The surface covered by this nanobody lay on a polyhydroxyalkanoic acid synthase sequence from Rhodanobacteraceae. It combined a largely hydrophobic helical face, edged by charged residues, with a short stretch of strand and glycine-containing loops.

Target sequence: MPTIDIHRPHGTTRADALETTQKIATRMSEKLGTKGHWQPGGLYTFTGPGAKGSITVGDSEIHVVVELGMMLTFMKGTIEDEIRRKLEEHFGR

Starting nanobody: ELQLVESGGGLVQAGGSLTVSCAASGRTSSDFFMAWSRQAPGKERELVAGILNGMLIYYADTVKGRFTISRDNAKNTLYLQMNSLKPEDTAMYYCAALARRRDNPDEDYVYWGQGTQVTVSG

Folding the sequences together gives this model.
């Protein structure tokens, strides 16, 4: 079972990172066909066909975990690259 | 229940082009993962191209630059445009879709069509 596991410093306040992460979460939900919700502690969890995972917004970094089912294994690189690109787009400044 | 029906296969000369189609019907999201696989006689089925939620695309190295996967959401139809065809592309081409079953929503299930034959001569 392939897993995408990304730690990325956000370089801003936790409050700003939470707002920005909501934008990323919305766009990735559209691309992956997932649905998710926020939980206490800055935790966003999501599920969908062939994938599930979480985004945790900490004081200094974003932690993204995506677990992929067998059929999406060959998509791991493509999905991971897209997640990293979105993180860089929104947090790379 | 999701049903997939392929069409558009046929005989074509090497260097030629062909488009195969897969019409999808039934009770599942039209915007999740769909793919083309192929199987030549005596060989294992191999994934050729995939499209996730209409937005993220994968191609096997053996077809990159020659094949294009696309989807028409209005018609709920998946396409594979195949250019610069080689005899090695001869195979039964199967449409596949990933969905969660209603009676077992915690597991992925792959739905397959019955296939359409592509034969490349020369």

Residues are numbered sequentially along each chain, without an antibody numbering scheme. At the start, binder F33, L47, L52, Y58, L98 and V110 covered the target's M71, L72, F74 and M75. CDR2 also reached target E30, K31 and E82, while CDR1 and CDR3 met the segment around target P49.

All structures were predicted, and every outcome came from comparing computed interfaces rather than from measurement. Each mutant was made from the best design so far, called the reference.

## Mutant 1: M55E + D108G

Binder M55 in CDR2 had rested against target K31, and D108 in CDR3 had hydrogen-bonded to the backbone of target G50. Assessed against the starting design, the mutant was predicted to bind better and became the reference. Both new residues made only glancing contact, but binder R100 gained a hydrogen bond to the target's G33 backbone, and binder D106 one to target T47. Glycine may have let CDR3 resettle, and glutamate may have suited the nearby lysine; their contributions were not separated.

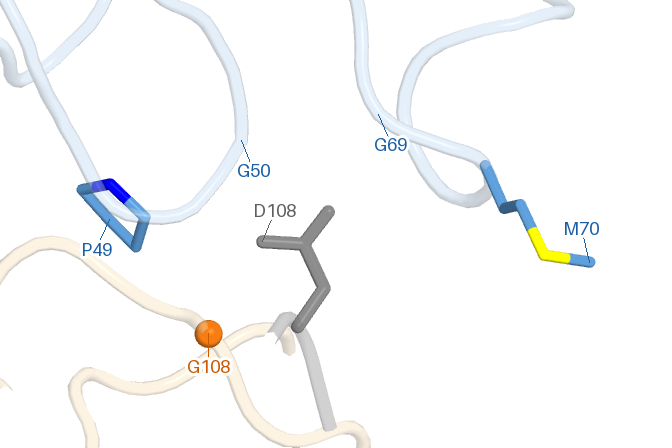
D108G near target P49, G50, G69 and M70, with the old side chain gray, the new residue orange and the target blue. Only one of the repeated predictions is pictured each time, with dashes for its possible hydrogen bonds; some don't hold up in repeat predictions, and the text doesn't count them.

## Mutant 2: D31I

Binder D31 in CDR1 had no lasting contact with the target. D31I left the predicted hold tighter and was carried forward. Isoleucine made no stable contact either, but binder N53 and D106 gained hydrogen bonds to the backbones of target L32 and G50, while R100 lost its bond to target G33. The benefit was probably indirect, through loop positioning.

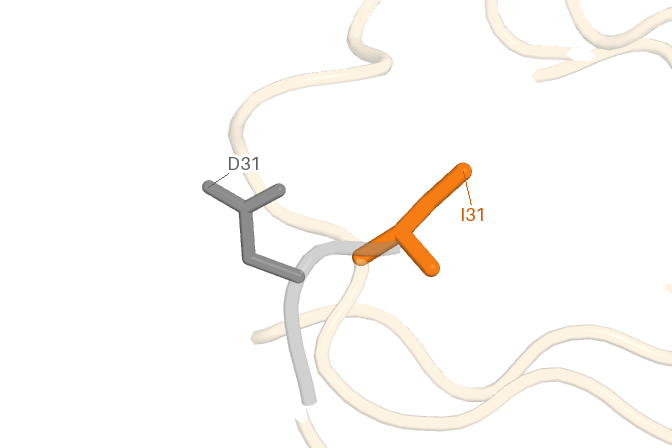
D31I, with the old binder laid onto the new pose and no target residue close enough to draw.

## Mutant 3: E55V

In the reference, binder E55 lay against target K31 and formed a salt bridge with it. With E55V, the nanobody was expected to bind about as tightly, so the reference stood. Valine still touched K31, suggesting that contact with the lysine's hydrocarbon stem could substitute for charge pairing.

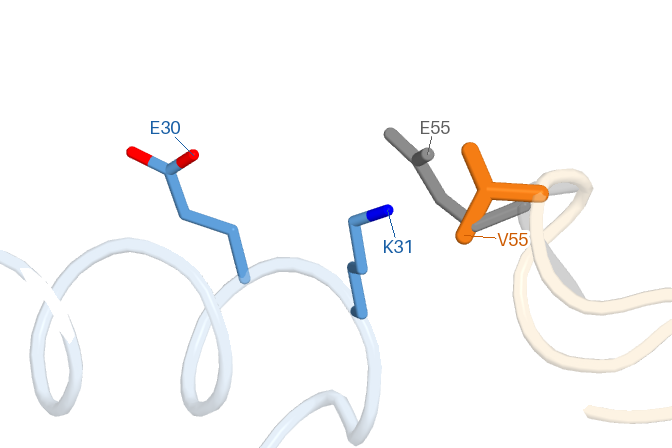
E55V beside target E30 and K31.

## Mutant 4: E55Q

This edit replaced the same salt-bridging glutamate with its neutral amide. Benchmarked against the reference, E55Q ranked about equally for predicted binding and was not kept. Glutamine stayed against target K31 without the salt bridge. That bridge apparently added little, as is common where water competes for the charges.

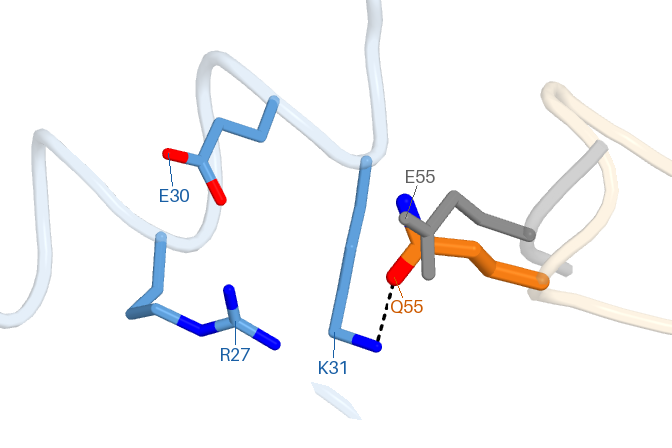
E55Q near target R27, E30 and K31.

## Mutant 5: F32V + D106P

Binder F32 had touched target P49, and D106 had shared a backbone-to-backbone hydrogen bond with target G50. The computed binding outcome was a wash, leaving the reference unchanged. Valine kept the P49 contact, while proline, which has no backbone NH, lost the bond and only grazed target G48 and P49. Such a tie could mean neutral edits or opposing effects.

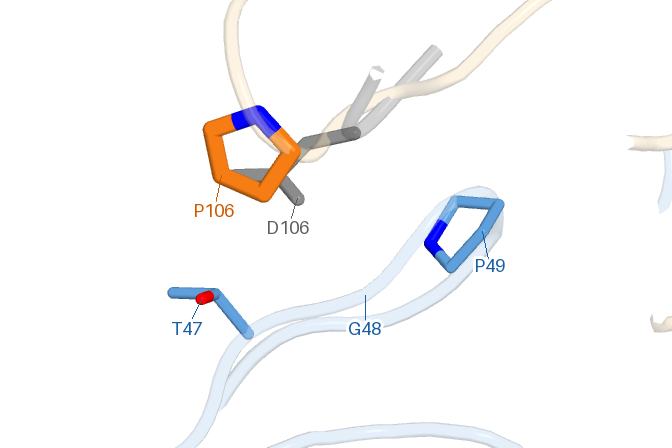
D106P beside target T47, G48 and P49.

## Mutant 6: N53D

Binder N53 in CDR2 had hydrogen-bonded to the backbone of target L32. The mutant's modelled binding was judged worse than the reference's. Aspartate leaned on target K31 but lost that bond. Unlike asparagine, its charged side chain cannot donate a hydrogen bond to a backbone carbonyl, which probably explained the loss.

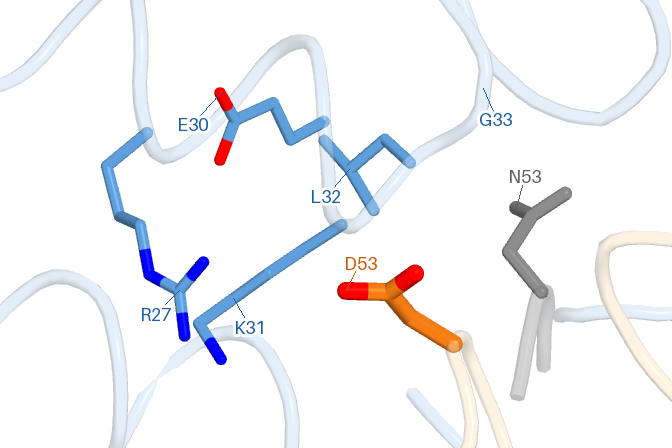
N53D near target E30, K31, L32 and G33.

## Mutant 7: I57M + D106P

Binder I57 in CDR2 had only brushed target T78, while D106 bonded to the target's G50 backbone. Together the edits left the predicted hold far looser. The nanobody could not be placed reliably on the target, so no contacts could explain the result or divide the blame.

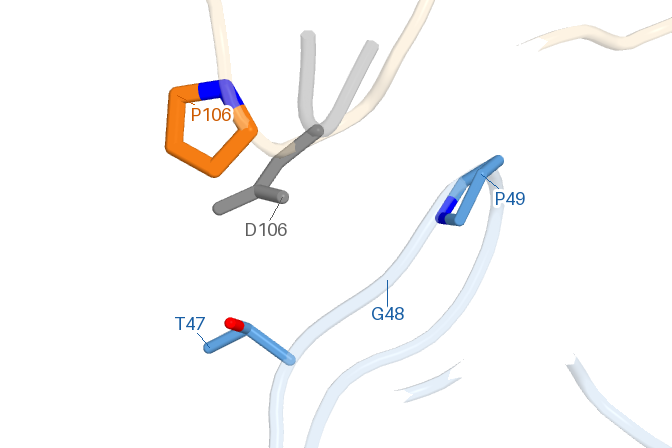
D106P with target T47, G48 and P49.

## Mutant 8: F32V

Binder F32, the CDR1 ring against target P49, was now changed alone. This mutant was predicted to bind more tightly and became the reference. Valine retained P49, binder F33 and L52 gained contact with target M71 and L32 respectively, and N53 moved its hydrogen bond to the target's E30 backbone. The smaller residue may have let its neighbours seat better. By inference, D106P had cancelled this benefit in mutant 5.

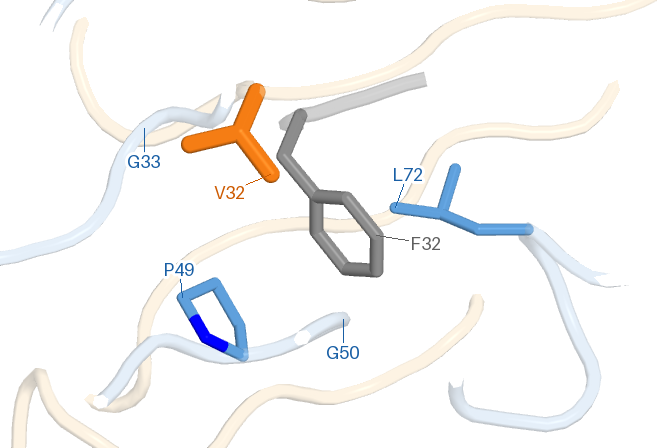
F32V near target G33, P49, G50 and L72.

## Mutant 9: F33V + L98Y

Binder F33 had covered target M71, L72 and M75, and L98 in CDR3 had touched target P49. Set against the reference, the pair ranked lower for predicted binding. Valine merely skimmed target L72 and F74, while tyrosine reached P49 and M71. The added ring possibly failed to replace the lost one, though either edit could have been costly.

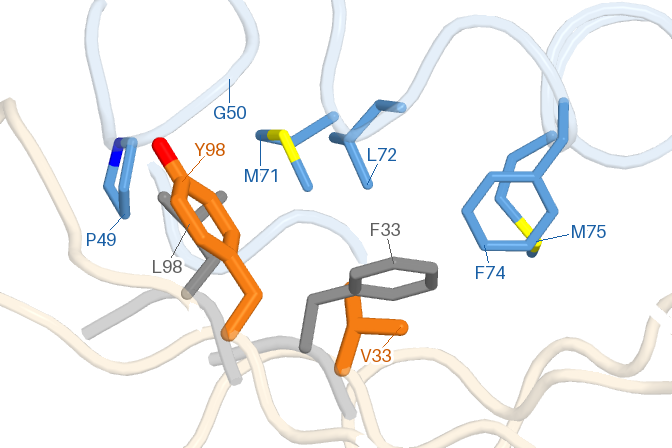
L98Y and F33V near target P49, M71, L72, F74 and M75.

## Mutant 10: Y58L

Binder Y58 in CDR2 had lain against target F74 and M75. The modelled binding outcome for Y58L was a loss. Leucine touched the same residues, so the contacts did not explain the difference; its branched shape may have fitted less comfortably than the flat ring.

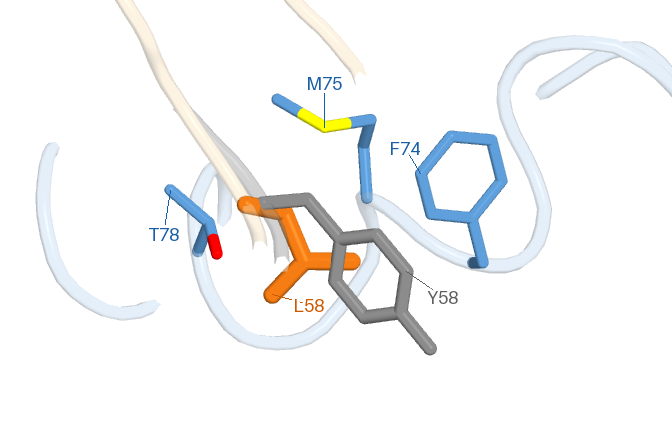
Y58L beside target F74, M75 and T78.

## Mutant 11: D106G

In this reference, binder D106 touched target T47 and hydrogen-bonded to it. The mutant's computed binding was judged equivalent, and it was not kept. Glycine lost the bond and made only faint contact with target T47, G48 and P49, suggesting that aspartate offered little net benefit.

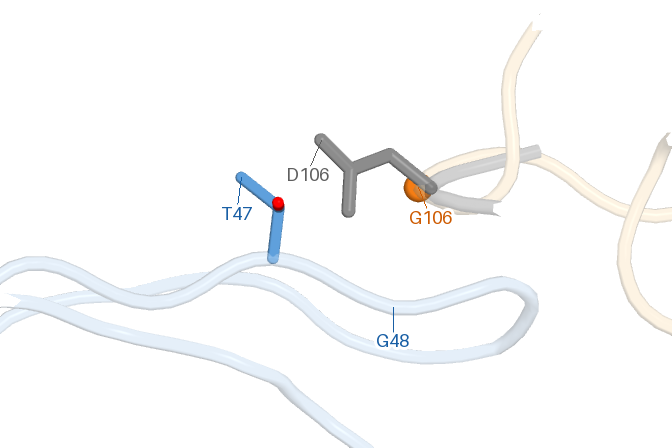
D106G beside target T47 and G48.

## Mutant 12: I57Q + Y58L

Binder I57 had grazed target M75 and T78, while Y58 met target F74 and M75. The edits left the expected hold far looser. Glutamine remained peripheral, and leucine kept the tyrosine's partners and added T78. Because Y58L alone cost less, I57Q probably added harm, perhaps by weakening CDR2's internal support.

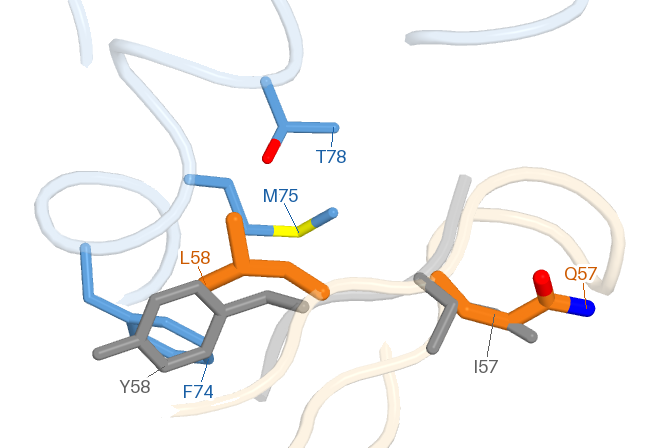
Y58L and I57Q near target F74, M75 and T78.

## Mutant 13: F33R

Arginine replaced binder F33, which had contacted target M71, L72 and M75. This nanobody was predicted to bind far more loosely than the reference. No dependable bound arrangement emerged, but burying a charge against such nonpolar side chains would plausibly be expensive.

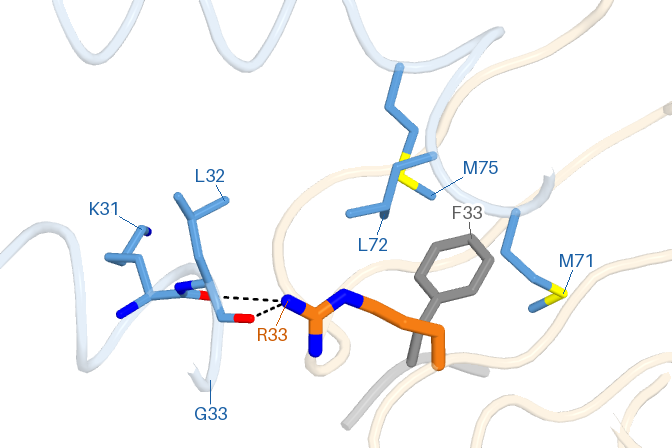
F33R with target L32, M71, L72 and M75.

## Mutant 14: Y58A + D106S

Binder Y58 had rested on target F74 and M75, and D106 had bonded to target T47. Benchmarked against the reference, the pair ranked far higher for predicted binding, and both edits were carried forward. Alanine still touched F74 and M75, and serine kept the T47 bond without a charge. A small residue may have fitted the helix more easily than tyrosine or leucine, and serine may have shed water more cheaply, but neither edit was tested alone.

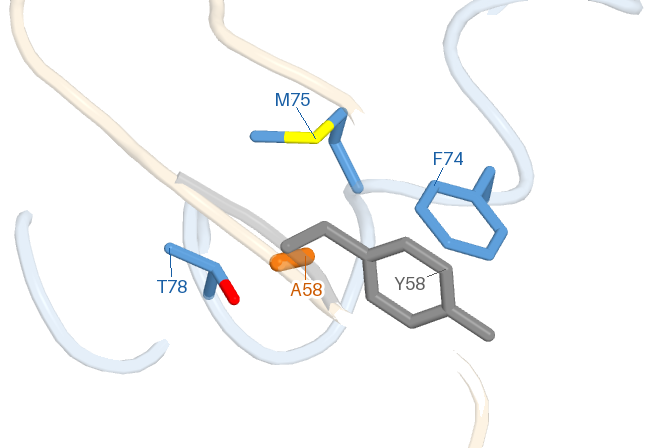
Y58A beside target F74, M75 and T78.

## Mutant 15: L52F

Binder L52 in CDR2 had nestled among target L32, L72 and I79. Relative to the new reference, the computed binding outcome was a loss. Phenylalanine kept L32 and L72 but lost I79, and binder N53 lost its bond to target E30. The ring was probably too bulky and displaced the loop.

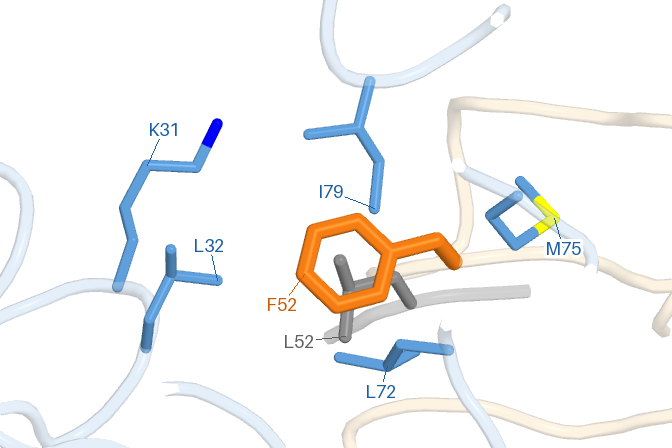
L52F among target L32, L72, M75 and I79.

## Mutant 16: L98I

Binder L98 had leaned on target P49. With L98I, predicted binding was judged about the same, and the reference stayed. Isoleucine met target M71 and L72 instead, while binder R100 took up P49. This looked like an even exchange of contacts.

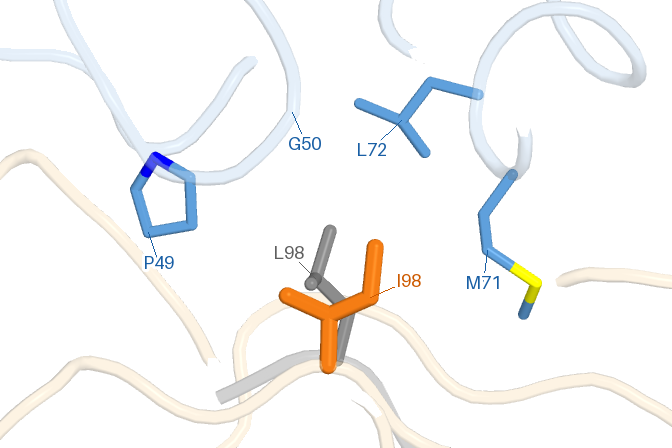
L98I near target P49, G50, M71 and L72.

## Mutant 17: G50T

The binder's own G50, in CDR2, had lightly touched target F74 and M75. G50T left the modelled hold far looser. Threonine pressed against both residues, while binder L56 lost target I79. Despite the added contact, a branched, polar side chain probably crowded a space that glycine had left for the helix.

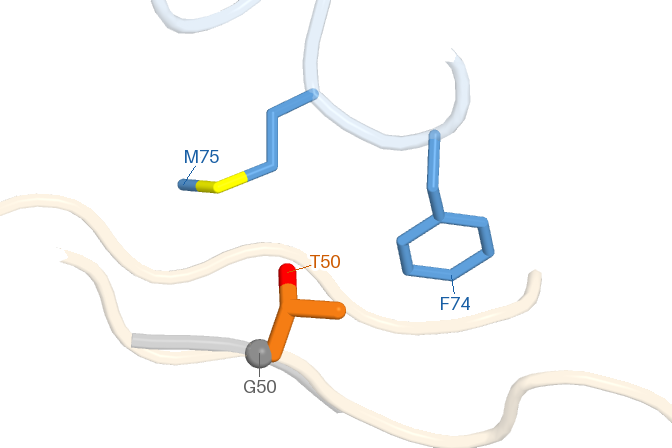
Binder G50T beside target F74 and M75.

## Mutant 18: L52V + L56F

Binder L52 had contacted target L32, L72 and I79, and L56 had contacted target I79 and E82. The mutant was expected to bind far more loosely. Valine traded its partners for target M75, while phenylalanine spread across target K31, L32, T78, I79 and E82. An underfilled pocket, an oversized ring or both may have been responsible.

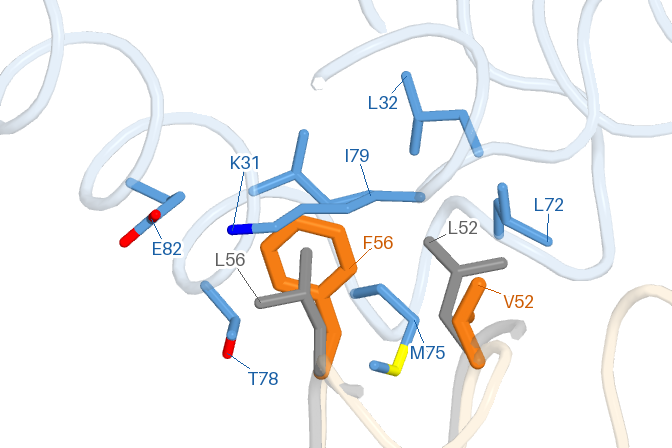
L56F and L52V near target K31, L32, M75, I79 and E82.

## Mutant 19: F33V

Binder F33, still against target M71, L72 and M75, was shortened without a companion edit. Compared with the reference, F33V ranked lower for predicted binding. Valine kept M71 and L72 but no longer reached M75. Together with the arginine result, this suggested that the position needed both size and hydrophobicity.

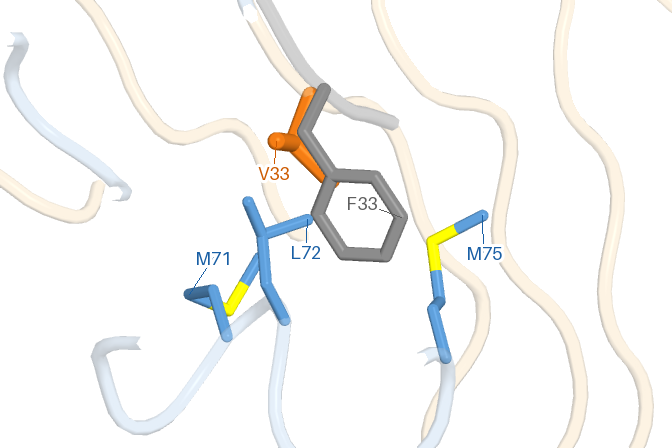
F33V beside target M71, L72 and M75.

## What the predictions favored

The best design overall was mutant 14, carrying D31I + F32V + M55E + Y58A + D106S + D108G. It ranked far above the start for predicted binding, and its interface was modelled with confidence.

Final nanobody: ELQLVESGGGLVQAGGSLTVSCAASGRTSSIVFMAWSRQAPGKERELVAGILNGELIAYADTVKGRFTISRDNAKNTLYLQMNSLKPEDTAMYYCAALARRRDNPSEGYVYWGQGTQVTVSG

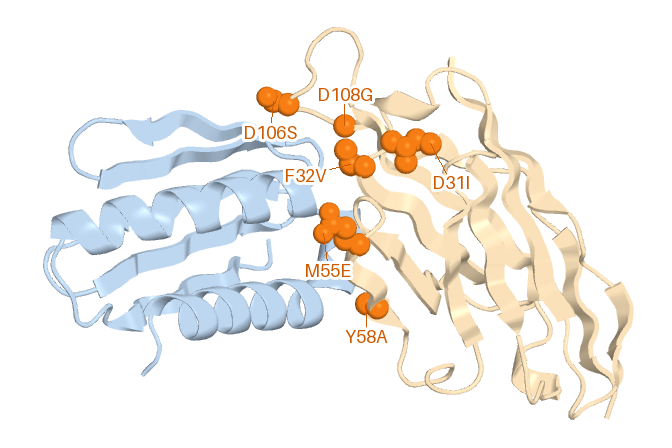
The whole final complex, with the target pale blue, the binder pale orange and side chains that differ from the start as orange spheres.

The predictions favored a closely fitted hydrophobic centre. Binder F33 supplied a large nonpolar ring against target M71, L72 and M75, and binder L52 and L56 supplied medium aliphatic chains around target I79. Binder L47 and V110 also contacted this face but were never varied. Small residues suited other binder sites: valine at 32, glycine at 50, and alanine at 58 when paired with serine at 106.

At the rim, the predictions favored a hydrogen-bond donor at binder 53, facing the target's backbone, and isoleucine over aspartate at the non-contacting position 31. Binder 55 accepted glutamate, glutamine or valine, and 98 accepted leucine or isoleucine.

They argued against putting a charge at binder 33 or 53, shrinking 33, enlarging 50 or 52, or placing leucine at 58. On the less direct evidence of paired edits, they also disfavored proline at 106 and the replacement of I57.